# Point changes in an antibody Fv against a DUF424 domain-containing protein

The target was a DUF424 domain-containing protein from Thermoprotei, and the binder was an antibody Fv.

Target sequence: MAGLFRVKIMNMGEERIVSVCDEELLGKVLVDEKRKIKIRIDEPFYGGDLMELDEALEVISSSTQANLIGNRIVEAAIERGLVIREGVIEIAGVKHTQIILDKV

Starting binder, heavy and light variable domains: VH: QVQLVQSGAEVKKPGASVKVSCKASGYTFTDYNVSWVRQAPGQGLEWMGVILYSGSTRYAQKLQGRVTMTTDTSTSTAYMELRSLRSDDTAVYYCARDLFIGLDVWGQGTTVTVSS VL: DIQMTQSPSSLSASVGDRVTITCRASEDINDNLSWYQQKPGKAPKLLIYAADFLETGVPSRFSGSGSGTDFTLTISSLQPEDFATYYCQQYFFRTTFGQGTKLEIK

Predicted structure:
């Protein structure tokens, strides 16, 4: 089973910014002191609607910028061709990426 | 040591272009984004854009169409080109590295003067 | 774009004072906020990242707080070397800086 995801959509004019996390990550703080990365996976930013994988990926593909955190969502986005592996980093064993989907 | 070294000062006429280089050393260049920030005399910091480690770019709205950011991974060098220069582009131009946080390492700055 | 508004634009304080600078974002940016110190003729220096994480080598008298839209930089006991201009920066979307706060010691 692919599990569930939290999907938050923020519209700013013509921009559509989407934050997605694996649902089990909500409430965690990930820290990589050497890279100076801190990601809080909390309600205001990641506390969006629960979605199954296919719907979450559809929302990501229609965004102008997406922030993905979680091994399940990031690997699925790679498999769907939305993210290249070189654009992914790991923070405390959890994959994270930021996607800019330019309007062409 | 982690370092960003920028190209030297430039004097340009309105309508010209400028290309500033930013050479990285002491870290894995392809693991980090590069942002460009400028500061006009006596003014605050103005973000110009970013080139992500994936190669994607995003530019400040007011500079769309005039700015291009690129990298050459074989030389660990980032470039920022600003075209159609105007006198209000006179500023110190900084490169800075970033990894989903603020800008932790900055270049020394490159003064670009645009005068008629 | 996300606007960052700093308050105050300038202030004077005495050595040993507790100084507070605020930064307000026009949109919710979670904790995607950093603080910088810039001295005349120098590049900015990162002080705080992720709203409240202290950068390596930064004195412990500096601290950050806040999330969402309201953020604070605090200097608990002002020192003479803290004379500088301070900037907040959001890095959530199309990074923007606050307009700066000039801190004068006196």
């Amino acid at each position: 089973m692919a599990g569930l995801f939290r999907v938050k959509i923020m519209n700013m004019g013509e921009e559509r910014i989407v934050s997605v996390c694996d649902e089990e990550l909500l409430g965690k703080v990930l820290v990589d002191e050497k890279r100076k990365i801190k990601i809080r996976i909390d309600e205001p930013f990641y506390g969006g609607d629960l979605m199954e994988l296919d719907e979450a990926l559809e929302v990501i593909s229609s965004s102008t910028q997406a922030n993905l955190i979680g091994n399940r969502i990031v690997e699925a986005a790679i498999e769907r061709g939305l993210v290249i592996r070189e654009g992914v980093i790991e923070i405390a064993g959890v994959k994270h990426t930021q996607i800019i989907l330019d309007k062409v | 040591q982690v370092q960003l070294v920028q190209s030297g000062a430039e004097v340009k006429k309105p309508g010209a272009s400028v290309k500033v280089s930013c050479k990285a050393s002491g870290y894995t260049f392809t693991d980090y984004n590069v942002s460009w920030v400028r500061q006009a005399p006596g003014q605050g910091l103005e973000w110009m854009g970013v080139i992500l480690y994936s190669g994607s770019t995003r530019y400040a709205q007011k500079l769309q169409g005039r700015v291009t950011m690129t990298t050459d991974t074989s030389t660990s060098t980032a470039y920022m080109e600003l075209r159609s220069l105007r006198s209000d582009d006179t500023a110190v131009y900084y490169c800075a590295r970033d990894l989903f946080i603020g800008l932790d390492v900055w270049g020394q700055g490159t003064t670009v003067t645009v005068s008629s | 774009d996300i606007q960052m508004t700093q308050s105050p634009s300038s202030l004077s304080a005495s050595v040993g004072d507790r100084v507070t600078i605020t930064c307000r974002a026009s949109e919710d940016i979670n904790d995607n906020l950093s603080w910088y110190q810039q001295k005349p003729g120098k590049a900015p220096k990162l002080l705080i990242y992720a709203a409240d994480f202290l950068e390596t080598g930064v004195p412990s008298r500096f601290s950050g707080s806040g999330s969402g839209t309201d953020f604070t930089l605090t200097i608990s006991s002002l020192q003479p070397e803290d004379f500088a201009t301070y900037y907040c920066q959001q890095y959530f979307f199309r990074t923007t800086f606050g307009q700066g706060t000039k801190l004068e010691i006196k």

All structures and outcomes below were computed by a structure prediction model, and none has been tested at the bench.

## L:Asn32→Val

Binder residues carry the prefix H: (heavy chain) or L: (light chain) and are numbered sequentially along each chain; residues without a prefix belong to the target. The first round changed L:Asn32, in CDR-L1, to valine. The asparagine made only marginal contact with Phe45, on a helix of the target.

The predicted call was that this change enhances binding, by a plain margin, and it was carried into the working design. Valine still only grazed Phe45. Elsewhere, H:Asp31 gained a salt bridge with Arg35, and the side chain of H:Tyr53 exchanged a hydrogen bond to the backbone of Gly87 for one to the backbone of His96. H:Phe100 lost its contact with Ile89, and H:Ile101 its contact with Lys36. A nonpolar side chain probably suits the neighbourhood of Phe45 better than a polar amide, though so slight a contact cannot establish this.

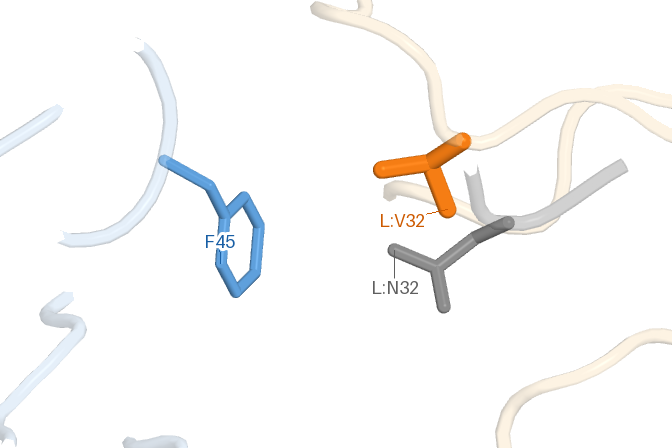
Close-up of L:Asn32→Val, with the old side chain in gray, the new one in orange and the target's Phe45 in blue. Each close-up shows one of several predicted models, with close polar atoms joined by dashes; some don't hold up in repeat predictions, and the text doesn't count them.

## H:Phe100→Ile

This round changed H:Phe100, in CDR-H3, to isoleucine. In the working design the phenylalanine ring lay against Ile91, His96 and Gln98 of the target.

For H:Phe100→Ile, the predicted binding verdict was strongly unfavorable, and the working design kept its phenylalanine. Isoleucine touched Ile89 and His96 but no longer reached Ile91 or Gln98, and the neighbouring H:Leu99 lost its contact with Arg35. The likely reason is size: isoleucine is nonpolar too, but it is smaller than phenylalanine and lacks the flat aromatic ring.

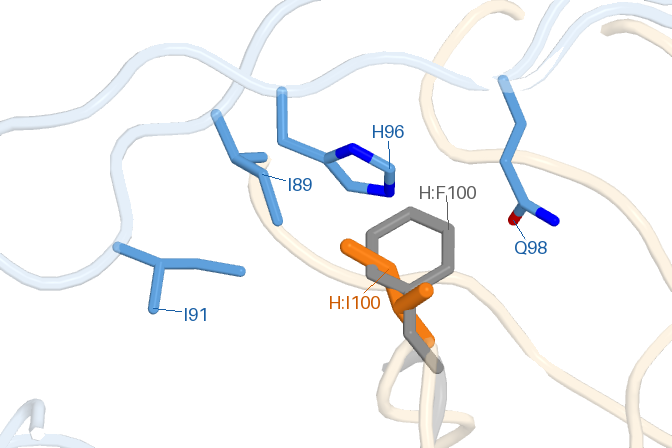
Close-up of H:Phe100→Ile, with the target's Ile89, Ile91, His96 and Gln98.

## H:Leu99→Val

The next change replaced H:Leu99, also in CDR-H3, with valine. The leucine had touched Arg35, Ile37, Ile89 and Ile91, a largely nonpolar patch of the target.

H:Leu99→Val in the binder was predicted to weaken binding to the target by a large margin, and it was not kept. Valine held no lasting contact with the target, and the whole binder settled in a shifted position. H:Arg58 lost a salt bridge with Glu15 and L:Asp31 one with Arg40, while new contacts, such as H:Tyr32 against Ile37, did not make up the difference. Valine is one carbon shorter than leucine, which was probably enough to leave this patch poorly filled.

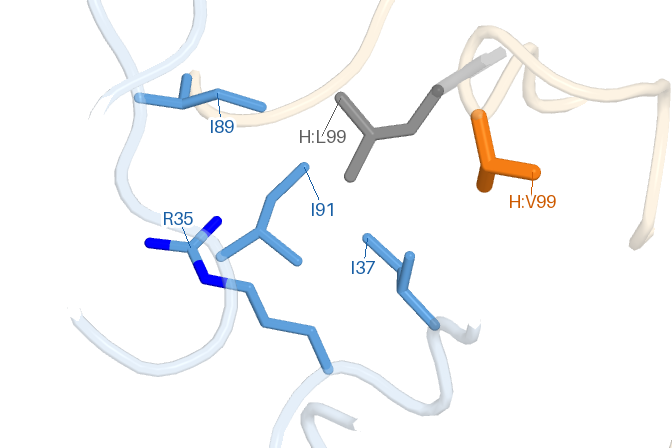
Close-up of H:Leu99→Val, with the target's Arg35, Ile37, Ile89 and Ile91.

## L:Phe92→Tyr

L:Phe92 sits in CDR-L3, where its ring rested against Met10, Met12 and Phe45 of the target. This round changed it to tyrosine, which keeps the ring and adds a hydroxyl group.

As far as binding the target goes, L:Phe92→Tyr was predicted to be severely detrimental, so the phenylalanine stayed. Tyrosine still touched Met10 and Phe45 but lost Met12. Two hydrogen bonds also disappeared, one from the side chain of H:Tyr53 to the backbone of His96 and one from the backbone of L:Ala50 to Arg40. The added polar group probably fits badly among methionine and phenylalanine side chains.

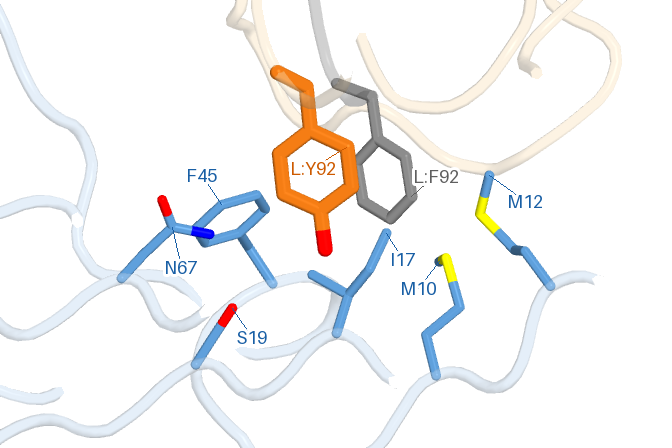
Close-up of L:Phe92→Tyr, with the target's Met10, Met12, Ile17, Ser19, Phe45 and Asn67.

## H:Ile101→Asp

This round changed H:Ile101, the CDR-H3 residue that lay against Ile37 on a target strand, to aspartate. Lysines 36 and 38 flank that isoleucine, so a negative charge had possible partners nearby.

The predicted call for H:Ile101→Asp was that it greatly reduces binding, and the working design was unchanged. Aspartate made only fleeting contact with Lys36 and Ile37, and no salt bridge appeared. H:Leu99 lost Arg35, and the side-chain hydrogen bonds of H:Tyr53 to the backbone of His96 and of L:Tyr49 to the backbone of Lys38 were lost as well. A charged group facing Ile37, without a charge partner, probably costs more than it returns.

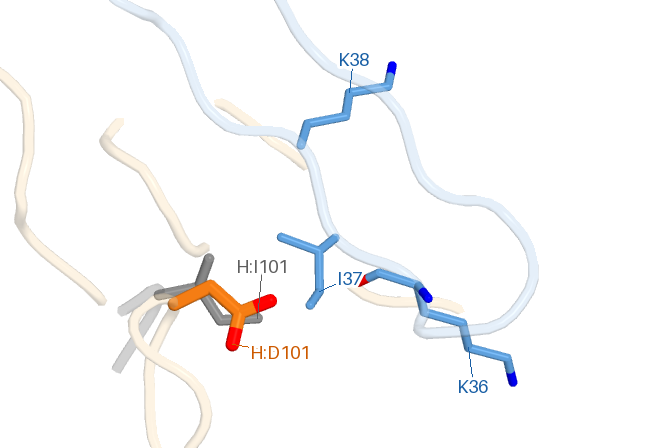
Close-up of H:Ile101→Asp, with the target's Lys36, Ile37 and Lys38.

## L:Glu27→Trp

L:Glu27, in CDR-L1, lay at the edge of the interface and only brushed Met12. Here it was changed to tryptophan, a far larger and mostly nonpolar residue.

The predicted binding verdict on L:Glu27→Trp was unfavorable, by a plain rather than a large margin, and the glutamate was retained. The tryptophan found no stable place on the target, and the binder shifted as a whole. H:Leu99 lost Arg35, and L:Tyr49 lost its hydrogen bond to the backbone of Lys38. The shift also separated L:Asp31 from the like-charged Asp42, which should have helped but evidently did not compensate. The bulk of tryptophan may simply not be accommodated here.

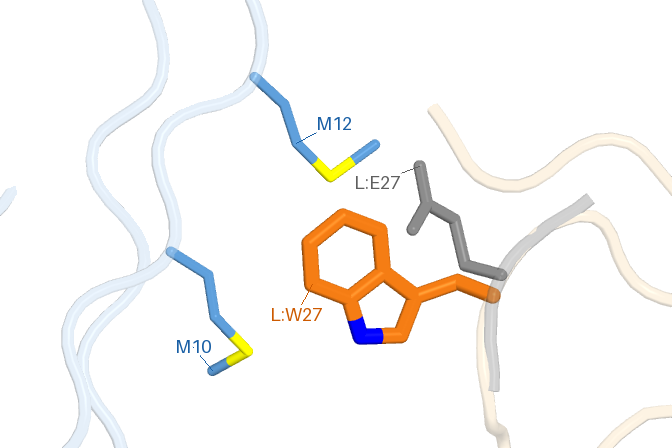
Close-up of L:Glu27→Trp, with the old binder laid onto the new pose and the target's Met10 and Met12.

## L:Phe92→Leu

This round returned to L:Phe92, still in contact with Met10, Met12 and Phe45, and changed it to leucine. Leucine is nonpolar like phenylalanine but has no ring.

L:Phe92→Leu in the binder was predicted to weaken binding to the target by a large margin, and it was set aside. Leucine touched Met10 and Ile17 but not Met12 or Phe45. The salt bridge between L:Arg94 and Glu15 was lost, as was the contact of H:Leu99 with Arg35; several new contacts, including H:Asp31 with Ile89, did not rescue the result. Nonpolar character alone thus seems insufficient, and the size of the aromatic ring probably matters.

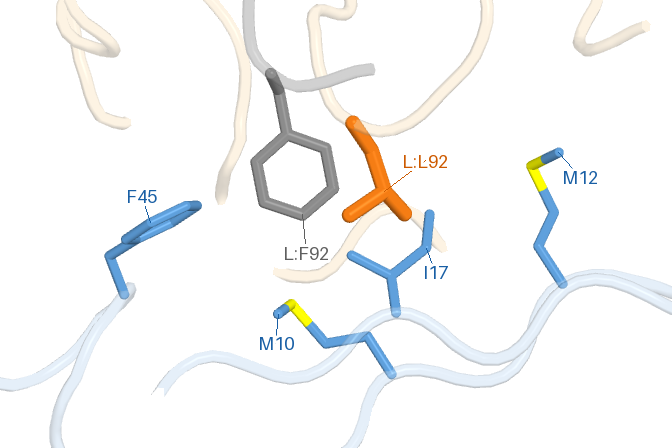
Close-up of L:Phe92→Leu, with the target's Met10, Met12, Ile17 and Phe45.

## H:Phe100→Lys

H:Phe100, resting against Ile91, His96 and Gln98, was changed here to lysine, which is long and flexible but positively charged.

As far as binding the target goes, H:Phe100→Lys was predicted to be severely detrimental, and phenylalanine remained in place. Lysine kept Gln98, reached Phe45 and Asn67, and formed a hydrogen bond with Asn67. In exchange, H:Leu99 lost both Arg35 and Ile89, and H:Asp31 lost its contact with Arg35. One new hydrogen bond probably could not repay the loss of a large nonpolar ring.

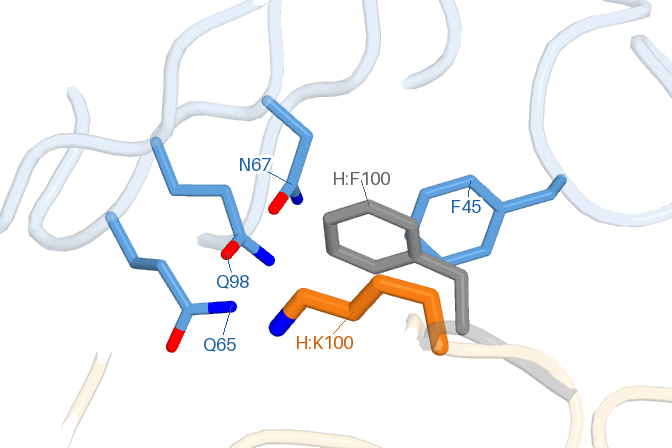
Close-up of H:Phe100→Lys, with the old binder laid onto the new pose and the target's Phe45, Gln65, Asn67 and Gln98.

## H:Thr57→Ser

The next change was a small one in CDR-H2, H:Thr57 to serine, which removes a single methyl group. The threonine had only a glancing contact with Ile100.

The predicted call was that H:Thr57→Ser reduces binding, by a plain margin, and it was not adopted. Serine kept the same glancing contact, and no other contact changed. The contacts therefore do not explain the result; the lost methyl group is the only chemical difference to point to.

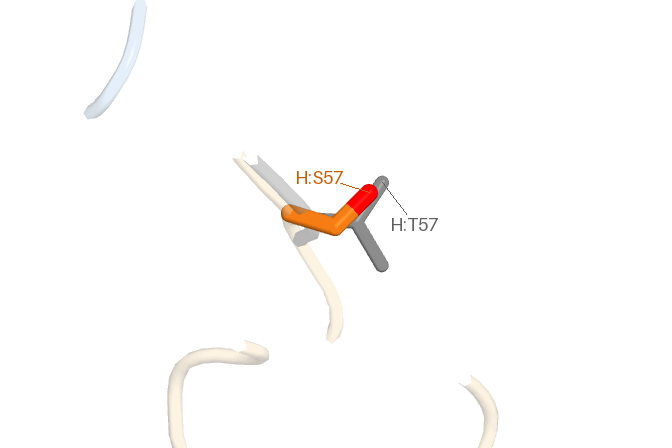
Close-up of H:Thr57→Ser, where no target residue is close enough to be drawn.

## L:Tyr49→Asp

L:Tyr49 is a framework residue beside CDR-L2, and its side chain formed a hydrogen bond to the backbone of Lys38. This round changed it to aspartate, placing a negative charge near Lys36 and Lys38.

The predicted binding verdict on L:Tyr49→Asp was unfavorable, again by a plain margin, and the tyrosine was kept. Aspartate made no lasting contact with either lysine. On the heavy chain, H:Asp31 and H:Leu99 both lost contact with Arg35. Aspartate is much smaller than tyrosine, and probably too short to replace its reach.

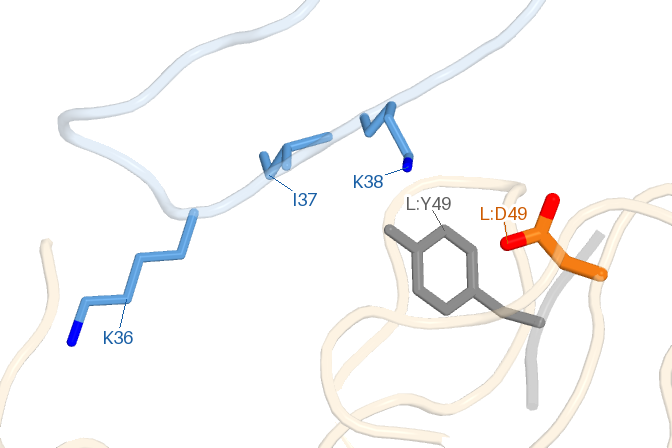
Close-up of L:Tyr49→Asp, with the target's Lys36, Ile37 and Lys38.

## L:Arg94→Tyr

L:Arg94, in CDR-L3, formed a salt bridge with Glu15 on a target strand. Here it was changed to tyrosine, which can form hydrogen bonds but carries no positive charge.

L:Arg94→Tyr in the binder was predicted to weaken binding to the target by a large margin, and the arginine stayed. Tyrosine did stay on Glu15, with a hydrogen bond and side-chain contact. L:Phe92, however, lost Met12, L:Phe53 lost Arg40, and H:Asp31 lost its contact with Arg35. The simplest inference is that an uncharged partner is a poor substitute for a positive charge facing Glu15.

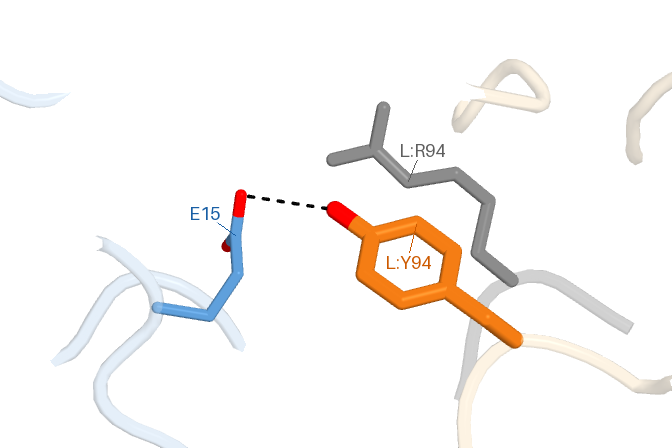
Close-up of L:Arg94→Tyr, with the target's Glu15.

## L:Asn30→Met

L:Asn30, in CDR-L1, touched Pro44 at the target's helix. This round changed it to methionine, which is longer, flexible and nonpolar.

As far as binding the target goes, L:Asn30→Met was predicted to be beneficial, by a plain margin, and it joined L:Val32 in the working design. Methionine kept Pro44 and added Met10 and Phe45. H:Phe100 gained Ile89 and L:Phe92 gained Ile17, while H:Tyr53 lost its hydrogen bond to the backbone of His96. A nonpolar side chain probably matches this nonpolar cluster better than an amide does.

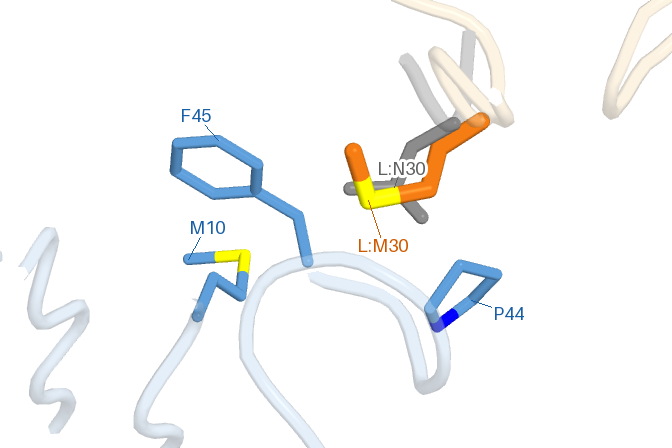
Close-up of L:Asn30→Met, with the target's Met10, Pro44 and Phe45.

## L:Phe92→Lys

In the updated working design, L:Phe92 touched Met10, Met12, Ile17 and Phe45. It was now changed to lysine.

The predicted call for L:Phe92→Lys was that it greatly reduces binding, and the phenylalanine was kept. Lysine held on to Met10 and Met12 but lost Ile17 and Phe45. H:Phe100 lost Ile91, and a new hydrogen bond from the side chain of H:Arg58 to the backbone of Thr64 did not offset this. A positive charge is probably costly amid nonpolar side chains.

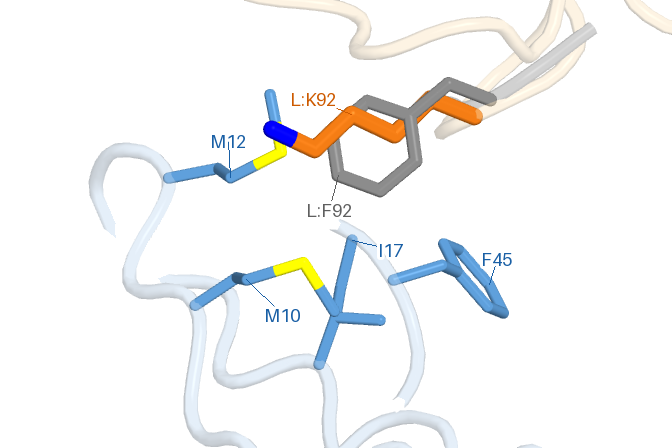
Close-up of L:Phe92→Lys, with the target's Met10, Met12, Ile17 and Phe45.

## L:Phe93→Gln

The neighbouring CDR-L3 residue, L:Phe93, lay against Glu15 and Ile17. This round changed it to glutamine, which is polar and has no ring.

The predicted binding verdict on L:Phe93→Gln was unfavorable, by a plain margin, and the change was dropped. Glutamine touched the same two target residues, and the only listed loss was distant, between H:Phe100 and Ile89. The contacts explain little here, though a polar group is probably a weaker match for Ile17 than an aromatic ring.

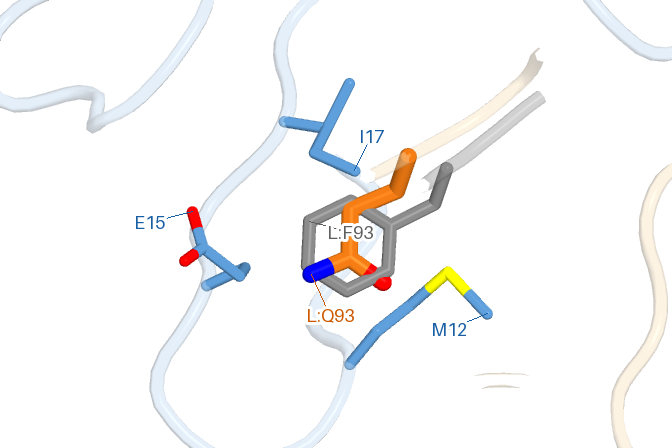
Close-up of L:Phe93→Gln, with the target's Met12, Glu15 and Ile17.

## H:Asp31→Lys

H:Asp31, in CDR-H1, formed a salt bridge with Arg35. Changing it to lysine reversed the charge at this position.

H:Asp31→Lys in the binder was predicted to leave binding to the target about as it was, and the working design retained the aspartate. The lysine side chain formed a hydrogen bond to the backbone of Val88 and lay against Ile89. Meanwhile, L:Met30 lost Met10, L:Val32 lost Phe45, and L:Phe92 lost Ile17. The new contacts probably offset the lost salt bridge and the light-chain losses.

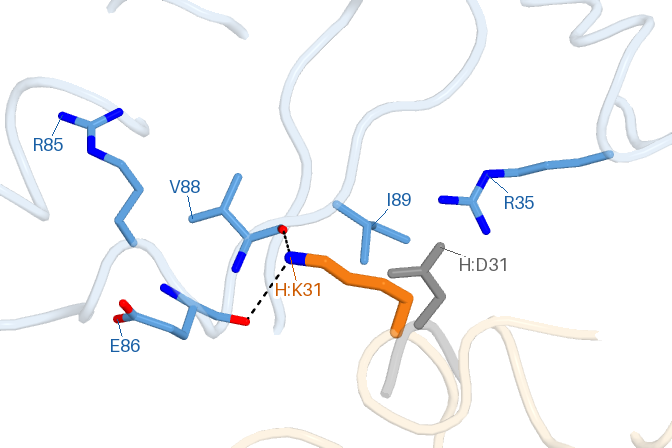
Close-up of H:Asp31→Lys, with the target's Arg35, Arg85, Glu86, Val88 and Ile89.

## H:Tyr53→Lys

H:Tyr53, in CDR-H2, touched Gly87 and Ile89, and its side chain formed a hydrogen bond to the backbone of Gly87. This round changed it to lysine.

As far as binding the target goes, H:Tyr53→Lys was predicted to be beneficial, by a plain margin, and it entered the working design. The lysine side chain formed hydrogen bonds to the backbone of both Glu86 and Val88 and stayed against Gly87, while H:Ser54 gained Ile84. There were costs: H:Leu99 lost Arg35, and H:Phe100 lost Ile89 and Ile91. The additional hydrogen bond is the likeliest source of the gain.

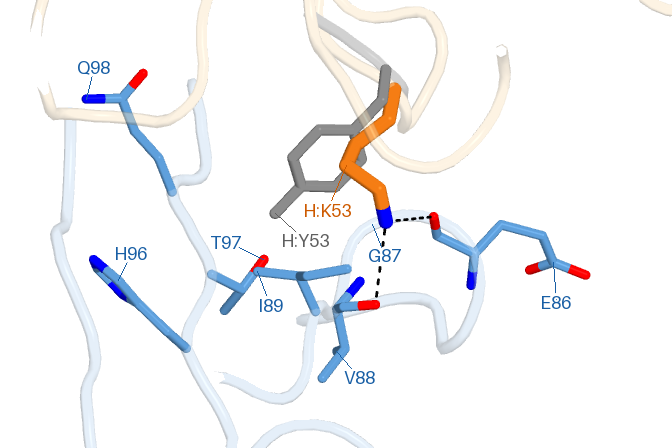
Close-up of H:Tyr53→Lys, with the target's Glu86, Gly87, Val88, Ile89, His96, Thr97 and Gln98.

## The final design

The best design overall was the one reached with H:Tyr53→Lys. It carries three changes from the start, L:Asn32→Val, L:Asn30→Met and H:Tyr53→Lys, and its predicted binding was far better than that of the starting binder.

Final binder, heavy and light variable domains: VH: QVQLVQSGAEVKKPGASVKVSCKASGYTFTDYNVSWVRQAPGQGLEWMGVILKSGSTRYAQKLQGRVTMTTDTSTSTAYMELRSLRSDDTAVYYCARDLFIGLDVWGQGTTVTVSS VL: DIQMTQSPSSLSASVGDRVTITCRASEDIMDVLSWYQQKPGKAPKLLIYAADFLETGVPSRFSGSGSGTDFTLTISSLQPEDFATYYCQQYFFRTTFGQGTKLEIK

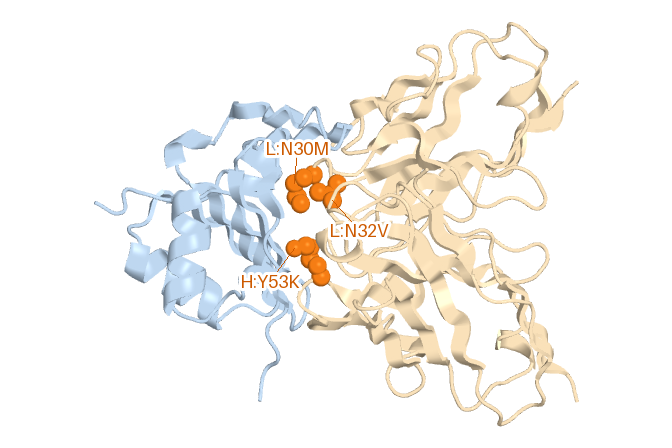
The whole final complex, with the target in pale blue, the binder in pale orange and the side chains that differ from the start as orange spheres.

## What this target wants from a binder

The predictions favor a nonpolar light-chain surface against Met10, Met12, Ile17, Pro44 and Phe45. Position L:92 is its most thoroughly tested point: phenylalanine was preferred to tyrosine, leucine and lysine, which argues for a ring without added polarity or charge. Methionine at L:30 and, less clearly explained, valine at L:32 were favored over asparagine. Phenylalanine at L:93 was preferred to glutamine.

Beside this surface, the predictions favor a positive charge at L:94 facing Glu15, and tyrosine rather than aspartate at L:49, near Lys38. Tryptophan at L:27 is best avoided.

On the heavy chain, CDR-H3 appears to need large nonpolar side chains: leucine rather than valine at H:99, phenylalanine rather than isoleucine or lysine at H:100, and isoleucine rather than aspartate at H:101. Nearby lysines did not make aspartate worthwhile at either H:101 or L:49. At H:53, lysine was favored for the backbone around Gly87, whereas H:31 accepted either charge. Threonine was preferred to serine at H:57, for reasons the contacts leave open.